Designing a minibinder for a RelE/ParE family toxin

How do you cover a surface that is greasy in one place and charged right beside it? Hydrophobic side chains favor burial, while charged and polar groups give up their water most readily when offered a new partner. A type II toxin-antitoxin system RelE/ParE family toxin from Paraburkholderia poses both problems in one largely helical site.

The target sequence: MTIVSFACRDTAALFAGRRIPRFVAIEAAAMRKLQQVHAAVTLSFLRVQGRRLEPSNGDLAGSYSIRINGQWRICFDFANGEASQVRIIDYH

The starting design, an 87-residue minibinder: MLTIEELKDKVVNEAAKLLNKTLPEKYGAKISKEEIRRVFRKRYESDGDFKFYFSNPSILEENKAAIAKLFAGTLLYEFEKERRLNQ

In silico complex, binder last:
């Protein structure tokens, strides 16, 4: 069990399988990426997707994002094999 | 040691174990290994991230349990979508 918390109610509901209006266009892609985060035991698993794992800029150690597409990303903190504060954000 | 094709089979088999544990209890459903293989091939051909996991035996060997978990999760999501439509 890798995802231990969400920072966004809509992201949590999407991962639970509910339809979320603002995410309808990206639902399948977002779910696939959330499953990757949930399955990851180490960050190296997420890095095998080329250069899609990006550390967050600024002072937040352990914060990362992966692209869903050109506009949307999943952001999360990752420590001790656990992903926390998981959220989908509009990144354009 | 194992070829990429043998490792793909290991992924399918592990995913089958995960699905057969969850589908009957949560969804009252079953899925054959042949159907799991069909979905695997469809995913492999249509999802570049998924296909990438199978491009290097060392990456695949180190991560096959995680790959099986994510693959099973995507199928479980399909069953949840069906359940949603039936409510």
């Amino acid at each position: 069990m890798t995802i231990v918390s969400f920072a966004c109610r809509d992201t949590a509901a999407l991962f639970a399988g509910r339809r979320i209006p603002r995410f309808v266009a990206i639902e399948a892609a977002a779910m696939r990426k959330l499953q990757q985060v949930h399955a990851a035991v180490t960050l190296s698993f997420l890095r095998v997707q080329g250069r899609r794992l990006e550390p967050s800029n600024g002072d937040l150690a352990g914060s990362y994002s992966i692209r869903i597409n050109g506009q949307w990303r999943i952001c999360f903190d990752f420590a001790n094999g656990e992903a926390s504060q998981v959220r989908i954000i509009d990144y354009h | 040691m194992l070829t990429i094709e043998e490792l793909k089979d290991k992924v399918v088999n592990e995913a089958a174990k995960l699905l057969n544990k969850t589908l009957p209890e949560k969804y009252g459903a079953k899925i054959s290994k042949e159907e799991i293989r069909r979905v695997f091939r469809k995913r492999y051909e249509s999802d570049g991230d998924f296909k990438f996991y199978f491009s290097n035996p060392s990456i695949l060997e180190e991560n096959k349990a995680a790959i099986a978990k994510l693959f099973a999760g995507t199928l479980l999501y399909e069953f949840e979508k069906e359940r949603r439509l039936n409510q």

None of these binders has been made or assayed, so every structure and binding effect is a computed prediction.

In the starting model, binder Phe52 and Tyr53 on helix 3, with Asn63, Ala66, Ile67 and Leu70 on helix 4, gather around the target's Phe45 and Val48. Binder Asp47 and Asp49 form salt bridges with target Arg32 and Lys33, respectively. Farther along helix 4, Tyr77 and Arg84 reach target Glu27. Each variant edits the best binder so far, called the current lead, which at first is the starting design.

The first variant combines p.Tyr53Gln, p.Tyr77Lys and p.Arg84Glu, and is predicted to bind far worse. In the current lead, Tyr53 lies against target Phe45 and Val48, Tyr77 hydrogen-bonds to target Glu27, and Arg84 forms a salt bridge with that same glutamate. The variant has no reliable placement on the toxin. Losing two rings and reversing a charge could each do damage, but their shares cannot be separated here.

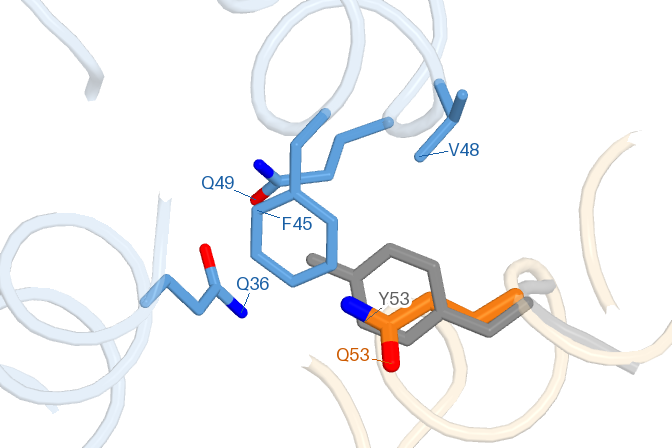
The p.Tyr53Gln edit, with the variant laid onto the earlier design's pose, shows the old side chain in gray, the new one in orange, and target Gln36, Phe45, Val48 and Gln49 in blue. Each close-up shows one of several predicted models, with close polar atoms joined by dashes; the discussion ignores those that don't recur across predictions.

The edit p.Lys69Ile is expected to hurt. Lys69, on binder helix 4, rests against target His38 and Ala39, whereas isoleucine reaches only Ala39. The hydrogen bond from binder Asp49 to target Gln36 also disappears. A shorter, branched side chain seems a poor substitute for lysine's flexible reach.

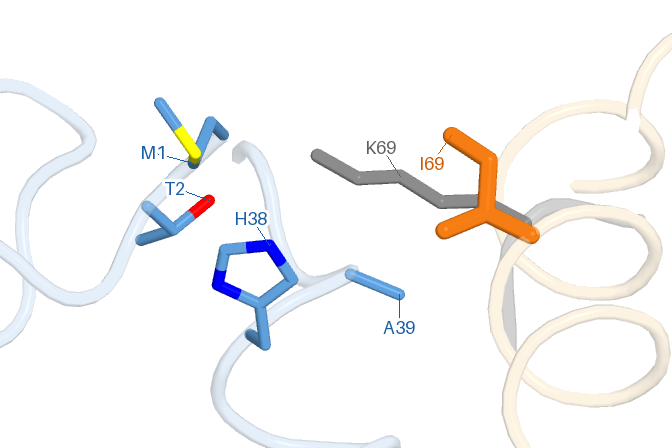
The p.Lys69Ile edit beside target Met1, Thr2, His38 and Ala39.

For p.Asn63Lys, the predicted effect is negative. Binder Asn63 sits against target Phe45, and with lysine the complex becomes too uncertain to assign contacts. A long, charged side chain may be awkward to accommodate beside this hydrophobic patch.

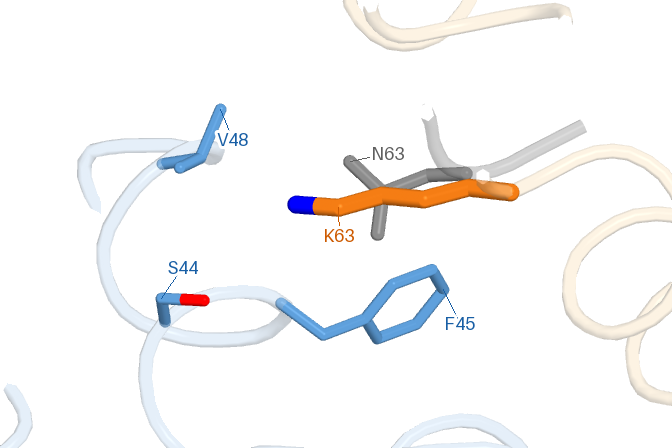
The p.Asn63Lys edit with target Ser44, Phe45 and Val48.

With p.Arg84Lys, the design is predicted to bind worse. Besides pairing with target Glu27, binder Arg84 hydrogen-bonds to the backbone of target Gly17 and leans on target Arg19. Lysine's contacts cannot be read with confidence. It keeps the charge, so the difference plausibly lies in arginine's longer reach and broad guanidinium group, which can serve several partners at once.

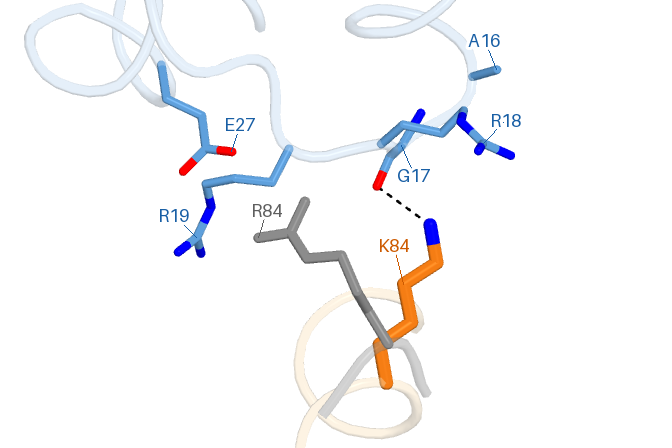
The p.Arg84Lys edit near target Gly17, Arg19 and Glu27.

The edit p.Ala66Ile is expected to hurt badly. Binder Ala66 nestles against target Ala39 and Phase45, and the isoleucine variant finds no dependable binding arrangement. A space that suits one methyl group may have no room for a branched side chain.

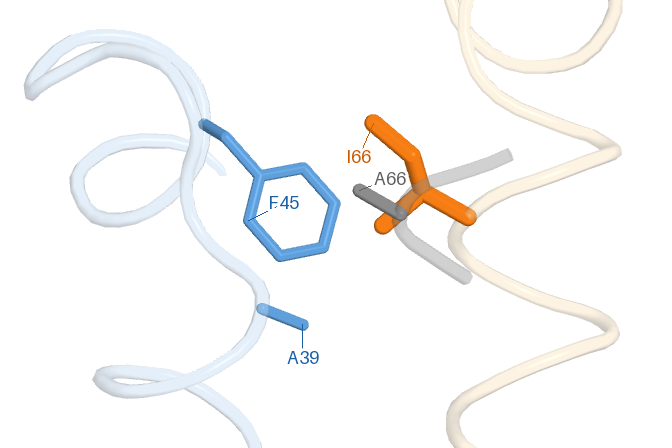
The p.Ala66Ile edit next to target Ala39 and Phase45.

At the same position, p.Ala66Tyr has a strongly negative predicted effect. An aromatic ring could in principle stack with target Phe45, but alanine's contacts give way to an uncertain complex. Two differently shaped, larger replacements both fare poorly, which suggests that size is the constraint.

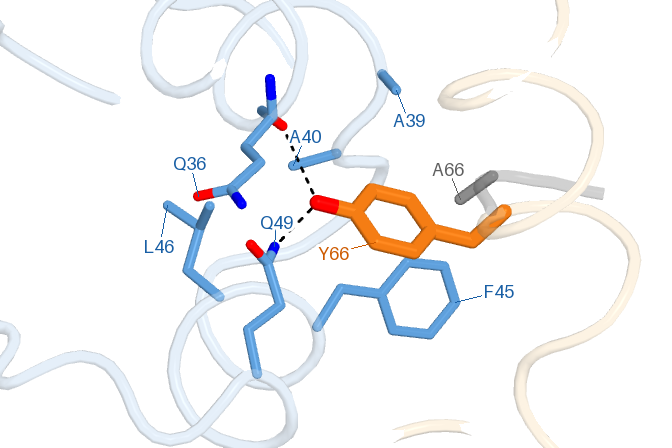
The p.Ala66Tyr edit among target Gln36, Ala39, Phe45 and Leu46.

The variant carrying p.Tyr77Leu is predicted to bind much worse. Binder Tyr77 lies across target Glu27 and Met31 while hydrogen-bonding to the glutamate. The leucine variant cannot be placed reliably. Leucine is hydrophobic but lacks both the flat ring and the hydroxyl, and either loss could matter on this half-polar surface.

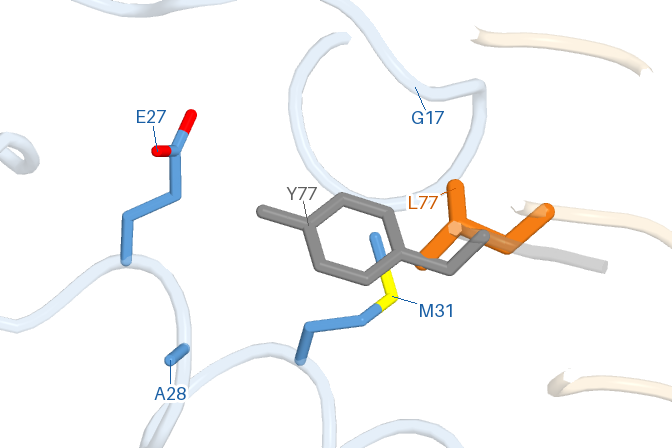
The p.Tyr77Leu edit with target Gly17, Glu27, Ala28 and Met31.

The predicted effect of p.Lys69Gly is negative. Glycine gives up lysine's contacts with target His38 and Ala39 and makes no lasting ones of its own. Farther away, binder Tyr77 gains contact with target Gly17, but binder Arg84 loses its packing against target Arg19 and its salt bridge to Glu27. As with isoleucine, lost reach is a likely cause, and glycine may also loosen the helix.

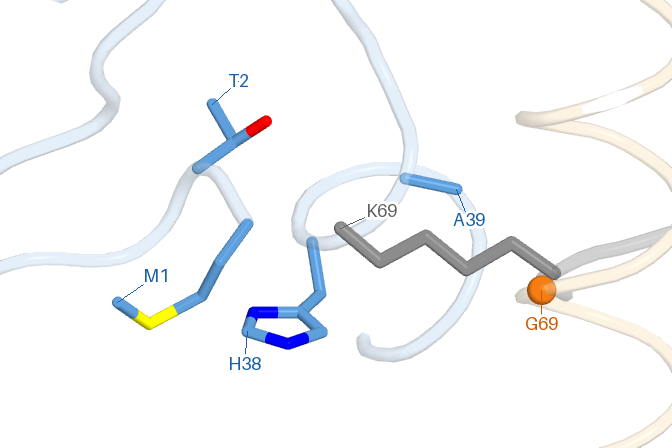
The p.Lys69Gly edit beside target Met1, Thr2, His38 and Ala39.

The edit p.Asn63Ile is expected to hurt. Asparagine's contact with target Phe45 has no trustworthy counterpart in the new model. Isoleucine is usually good company for phenylalanine, so hydrophobicity alone appears insufficient here, and shape may count too.

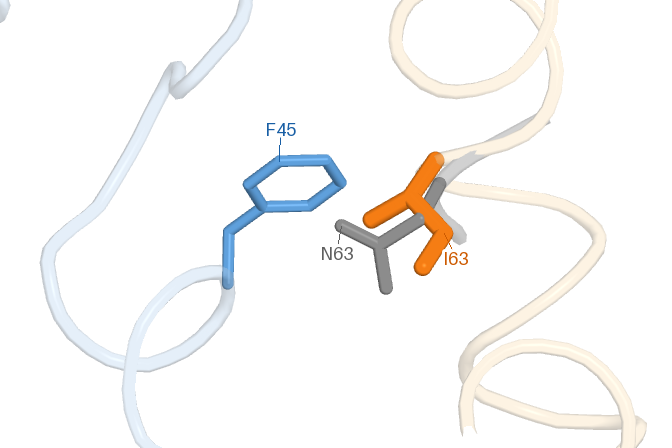
The p.Asn63Ile edit next to target Phe45.

With p.Glu80Gln, the design is predicted to bind better and becomes the current lead. Glu80, on binder helix 4, simply rests against target Gly17, whereas glutamine hydrogen-bonds to the backbone of target Ala16. The likely advantage is that an amide can donate a hydrogen bond to a carbonyl, which a carboxylate cannot. Among other shifts, the backbone of binder Gly73 gains a hydrogen bond to target Gln35, while binder Leu70 loses contact with target Phe45.

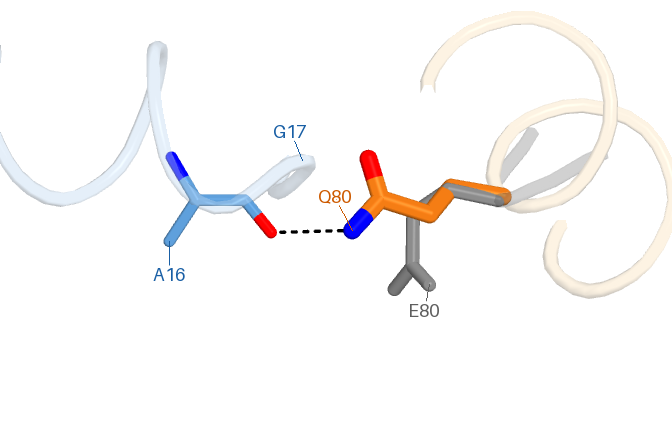
The p.Glu80Gln edit with target Ala16 and Gly17.

Together, p.Phe52Leu, p.Asn63Thr and p.Gly73Gln are expected to hurt severely. In the current lead, Phe52 covers target Val48 and Gln49, Asn63 meets target Phe45, and the Gly73 backbone bonds to target Gln35. How the variant would sit is unclear. Lost aromatic surface and crowding at the former glycine are both plausible, but no single edit can be blamed.

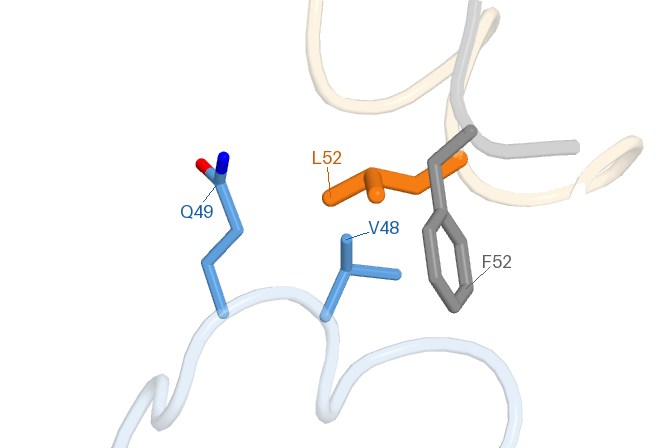
The p.Phe52Leu edit beside target Val48 and Gln49.

The predicted effect of p.Leu70Tyr is positive, and the edit joins Gln80 in the current lead. Both leucine and tyrosine lie against target Gln35 and Gln36. Meanwhile, binder Asp47 loses its salt bridge to target Arg32, and binder Gly73 loses its hydrogen bond. These contacts do not explain the gain, although a flat ring with a polar tip may suit a pair of glutamines better than leucine does.

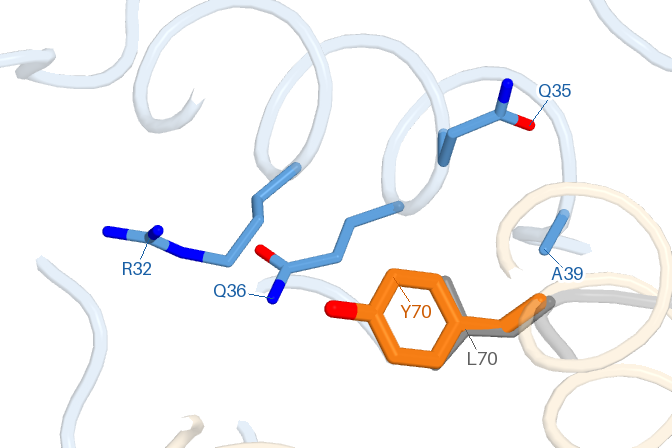
The p.Leu70Tyr edit among target Arg32, Gln35, Gln36 and Ala39.

The edit p.Asn63His is expected to help, and it is carried forward. Where asparagine touches only target Phe45, histidine also meets Ser44. Elsewhere, binder Asp49, Ala66 and Tyr70 gain contacts with target Gln49, Ala39 and Arg32, respectively, though binder Gln80 loses its hydrogen bond. Histidine is flat-ended and polar like asparagine but offers more surface. That may distinguish it from lysine, isoleucine and threonine, although those appear in earlier backgrounds, and threonine only alongside other edits.

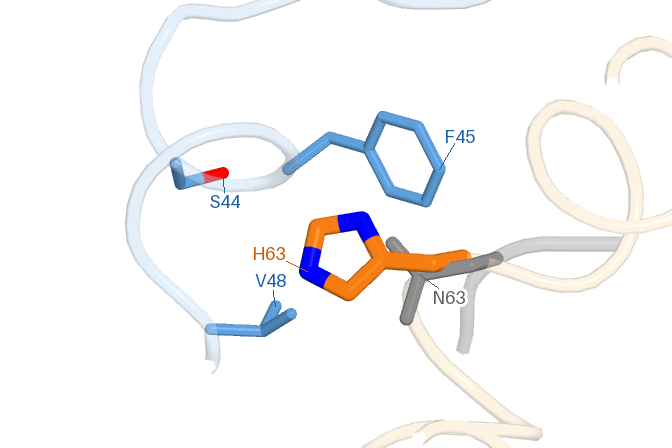
The p.Asn63His edit with target Ser44, Phe45 and Val48.

The p.Tyr53Thr variant is predicted to bind far worse. Threonine makes a hydrogen bond to target Gln49 but surrenders tyrosine's coverage of target Phe45 and Val48. Its neighbors suffer too: binder Phe52 loses target Val48, and binder Asp49 loses its bond to target Gln36. The ring appears to seat helix 3 on the hydrophobic patch in a way that a small polar side chain cannot.

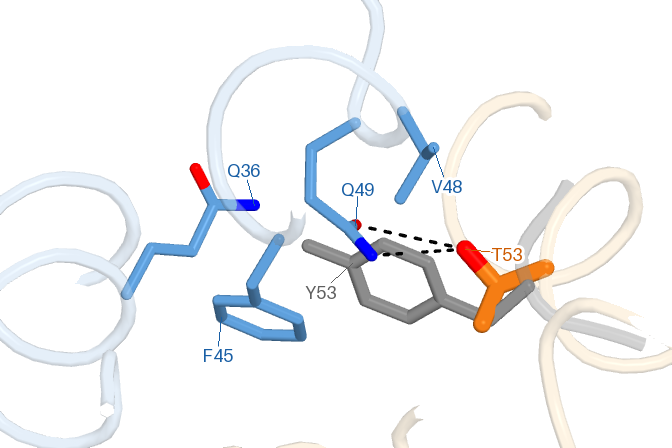
The p.Tyr53Thr edit near target Gln36, Phe45, Val48 and Gln49.

Restoring the original residue with p.Tyr70Leu has a negative predicted effect. Binder Tyr70 now spans target Arg32, Gln35 and Gln36, while leucine keeps only the glutamines. Other contacts are both gained and lost. The preference for tyrosine thus holds with either asparagine or histidine at binder position 63, perhaps because of its broader surface.

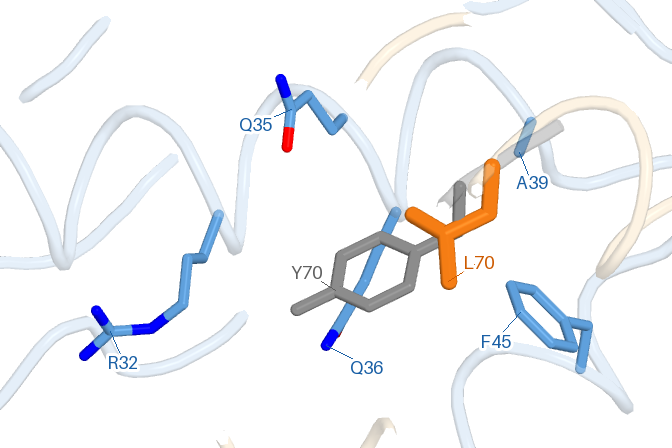
The p.Tyr70Leu edit among target Arg32, Gln35, Gln36, Ala39 and Phe45.

A variant combining p.Lys10Ile, p.Glu62Lys and p.Thr74Leu is predicted to bind better, and all three edits enter the current lead. Binder position 10, on helix 1, has no persistent target contact before or after. On helix 4, Glu62 grazes target Ser44 and lysine loses even that, while Thr74 sits against target Arg32 and Gln35 and leucine only brushes them. Elsewhere, binder His63 gains target Val48 and binder Gln80 regains its bond to target Ala16, but binder Arg84 loses its bond to target Gly17. The contacts offer no clear explanation, and the credit belongs to the set.

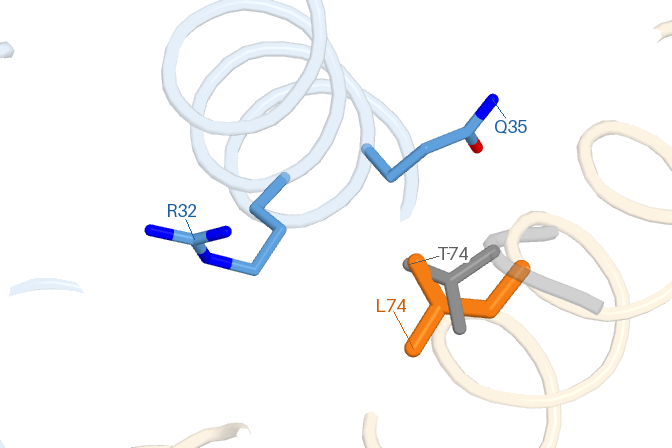
The p.Thr74Leu edit beside target Arg32 and Gln35.

The edit p.Gln80Asn is expected to hurt. Binder Gln80 hydrogen-bonds to the backbone of target Ala16, while asparagine keeps no consistent contact. It carries the same amide on a chain one carbon shorter. Taken with the glutamate comparison, this suggests that the position needs both a hydrogen-bond donor and the length to deliver it.

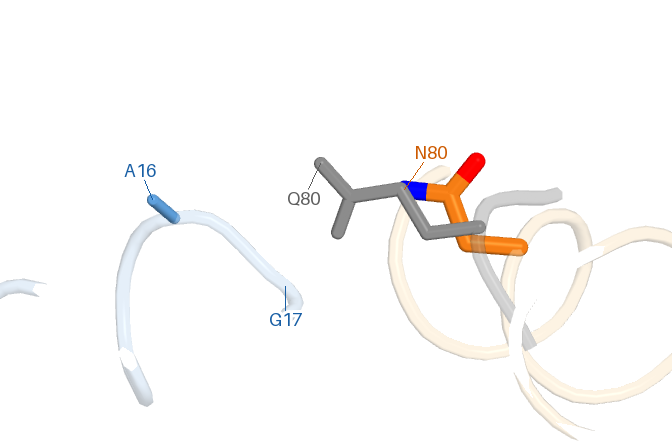
The p.Gln80Asn edit with target Ala16 and Gly17.

For p.Ile67Pro, the predicted effect is negative. Proline touches target Phe45 just as isoleucine does, but the surroundings rearrange. Binder His63 loses target Val48, and binder Tyr53 trades a hydrogen bond with target Gln36 for one with the Phe45 backbone. Proline lacks the backbone NH that a helix relies on, so distortion of helix 4 is a reasonable inference.

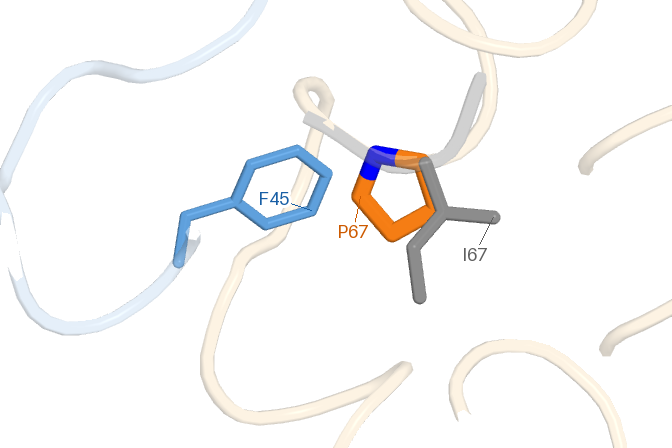
The p.Ile67Pro edit next to target Phe45.

The predicted effect of p.Gln87Asn is roughly neutral, and the current lead stays as it is. This residue sits in a loop at the binder's C terminus, where neither side chain makes sustained contact with the toxin. Shortening a glutamine probably matters little when it has no partner to reach.

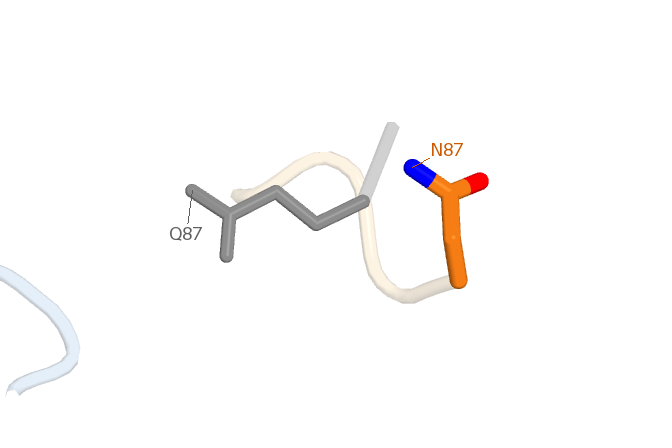
The p.Gln87Asn edit, with the old binder laid onto the new pose and no target residue near enough to draw.

The best design overall carries p.Lys10Ile, p.Glu62Lys, p.Asn63His, p.Leu70Tyr, p.Thr74Leu and p.Glu80Gln. It is predicted to bind far better than the starting design, and its interface is modelled with confidence.

Its sequence: MLTIEELKDIVVNEAAKLLNKTLPEKYGAKISKEEIRRVFRKRYESDGDFKFYFSNPSILEKHKAAIAKYFAGLLLYEFQKERRLNQ

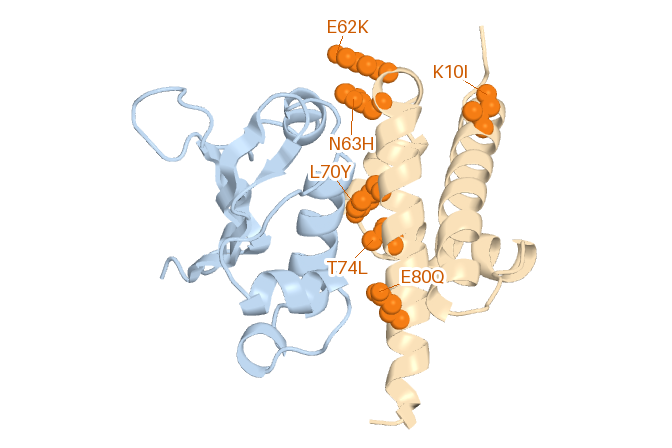
The whole final complex, with the target in pale blue, the binder in pale orange and the side chains that differ from the start as orange spheres.

Around the target's Phe45 and Val48, the predictions favor close-fitting, largely aromatic coverage. On the binder, that means tyrosine at 53, histidine at 63, a small alanine at 66 and a helix-compatible hydrophobic residue such as isoleucine at 67. Binder Phe52 and Ile59 also cover this patch, though their individual contributions are not isolated. Toward the middle of the site, the models prefer binder Tyr70 across target Arg32, Gln35 and Gln36, and the long binder Lys69, which in the final complex hydrogen-bonds to the backbones of target Met1 and His38. Binder Asp49, never edited, pairs with target Lys33 and Arg52.

At the polar end, the predictions favor hydrogen-bond donors with enough reach: binder Tyr77 and Arg84 for target Glu27, and binder Gln80 for the backbone of target Ala16. In the binder, they argue against giving up the tyrosines at 53, 70 and 77, adding bulk at 66, putting lysine or isoleucine at 63, placing proline at 67, or shortening the side chains at 69, 80 and 84.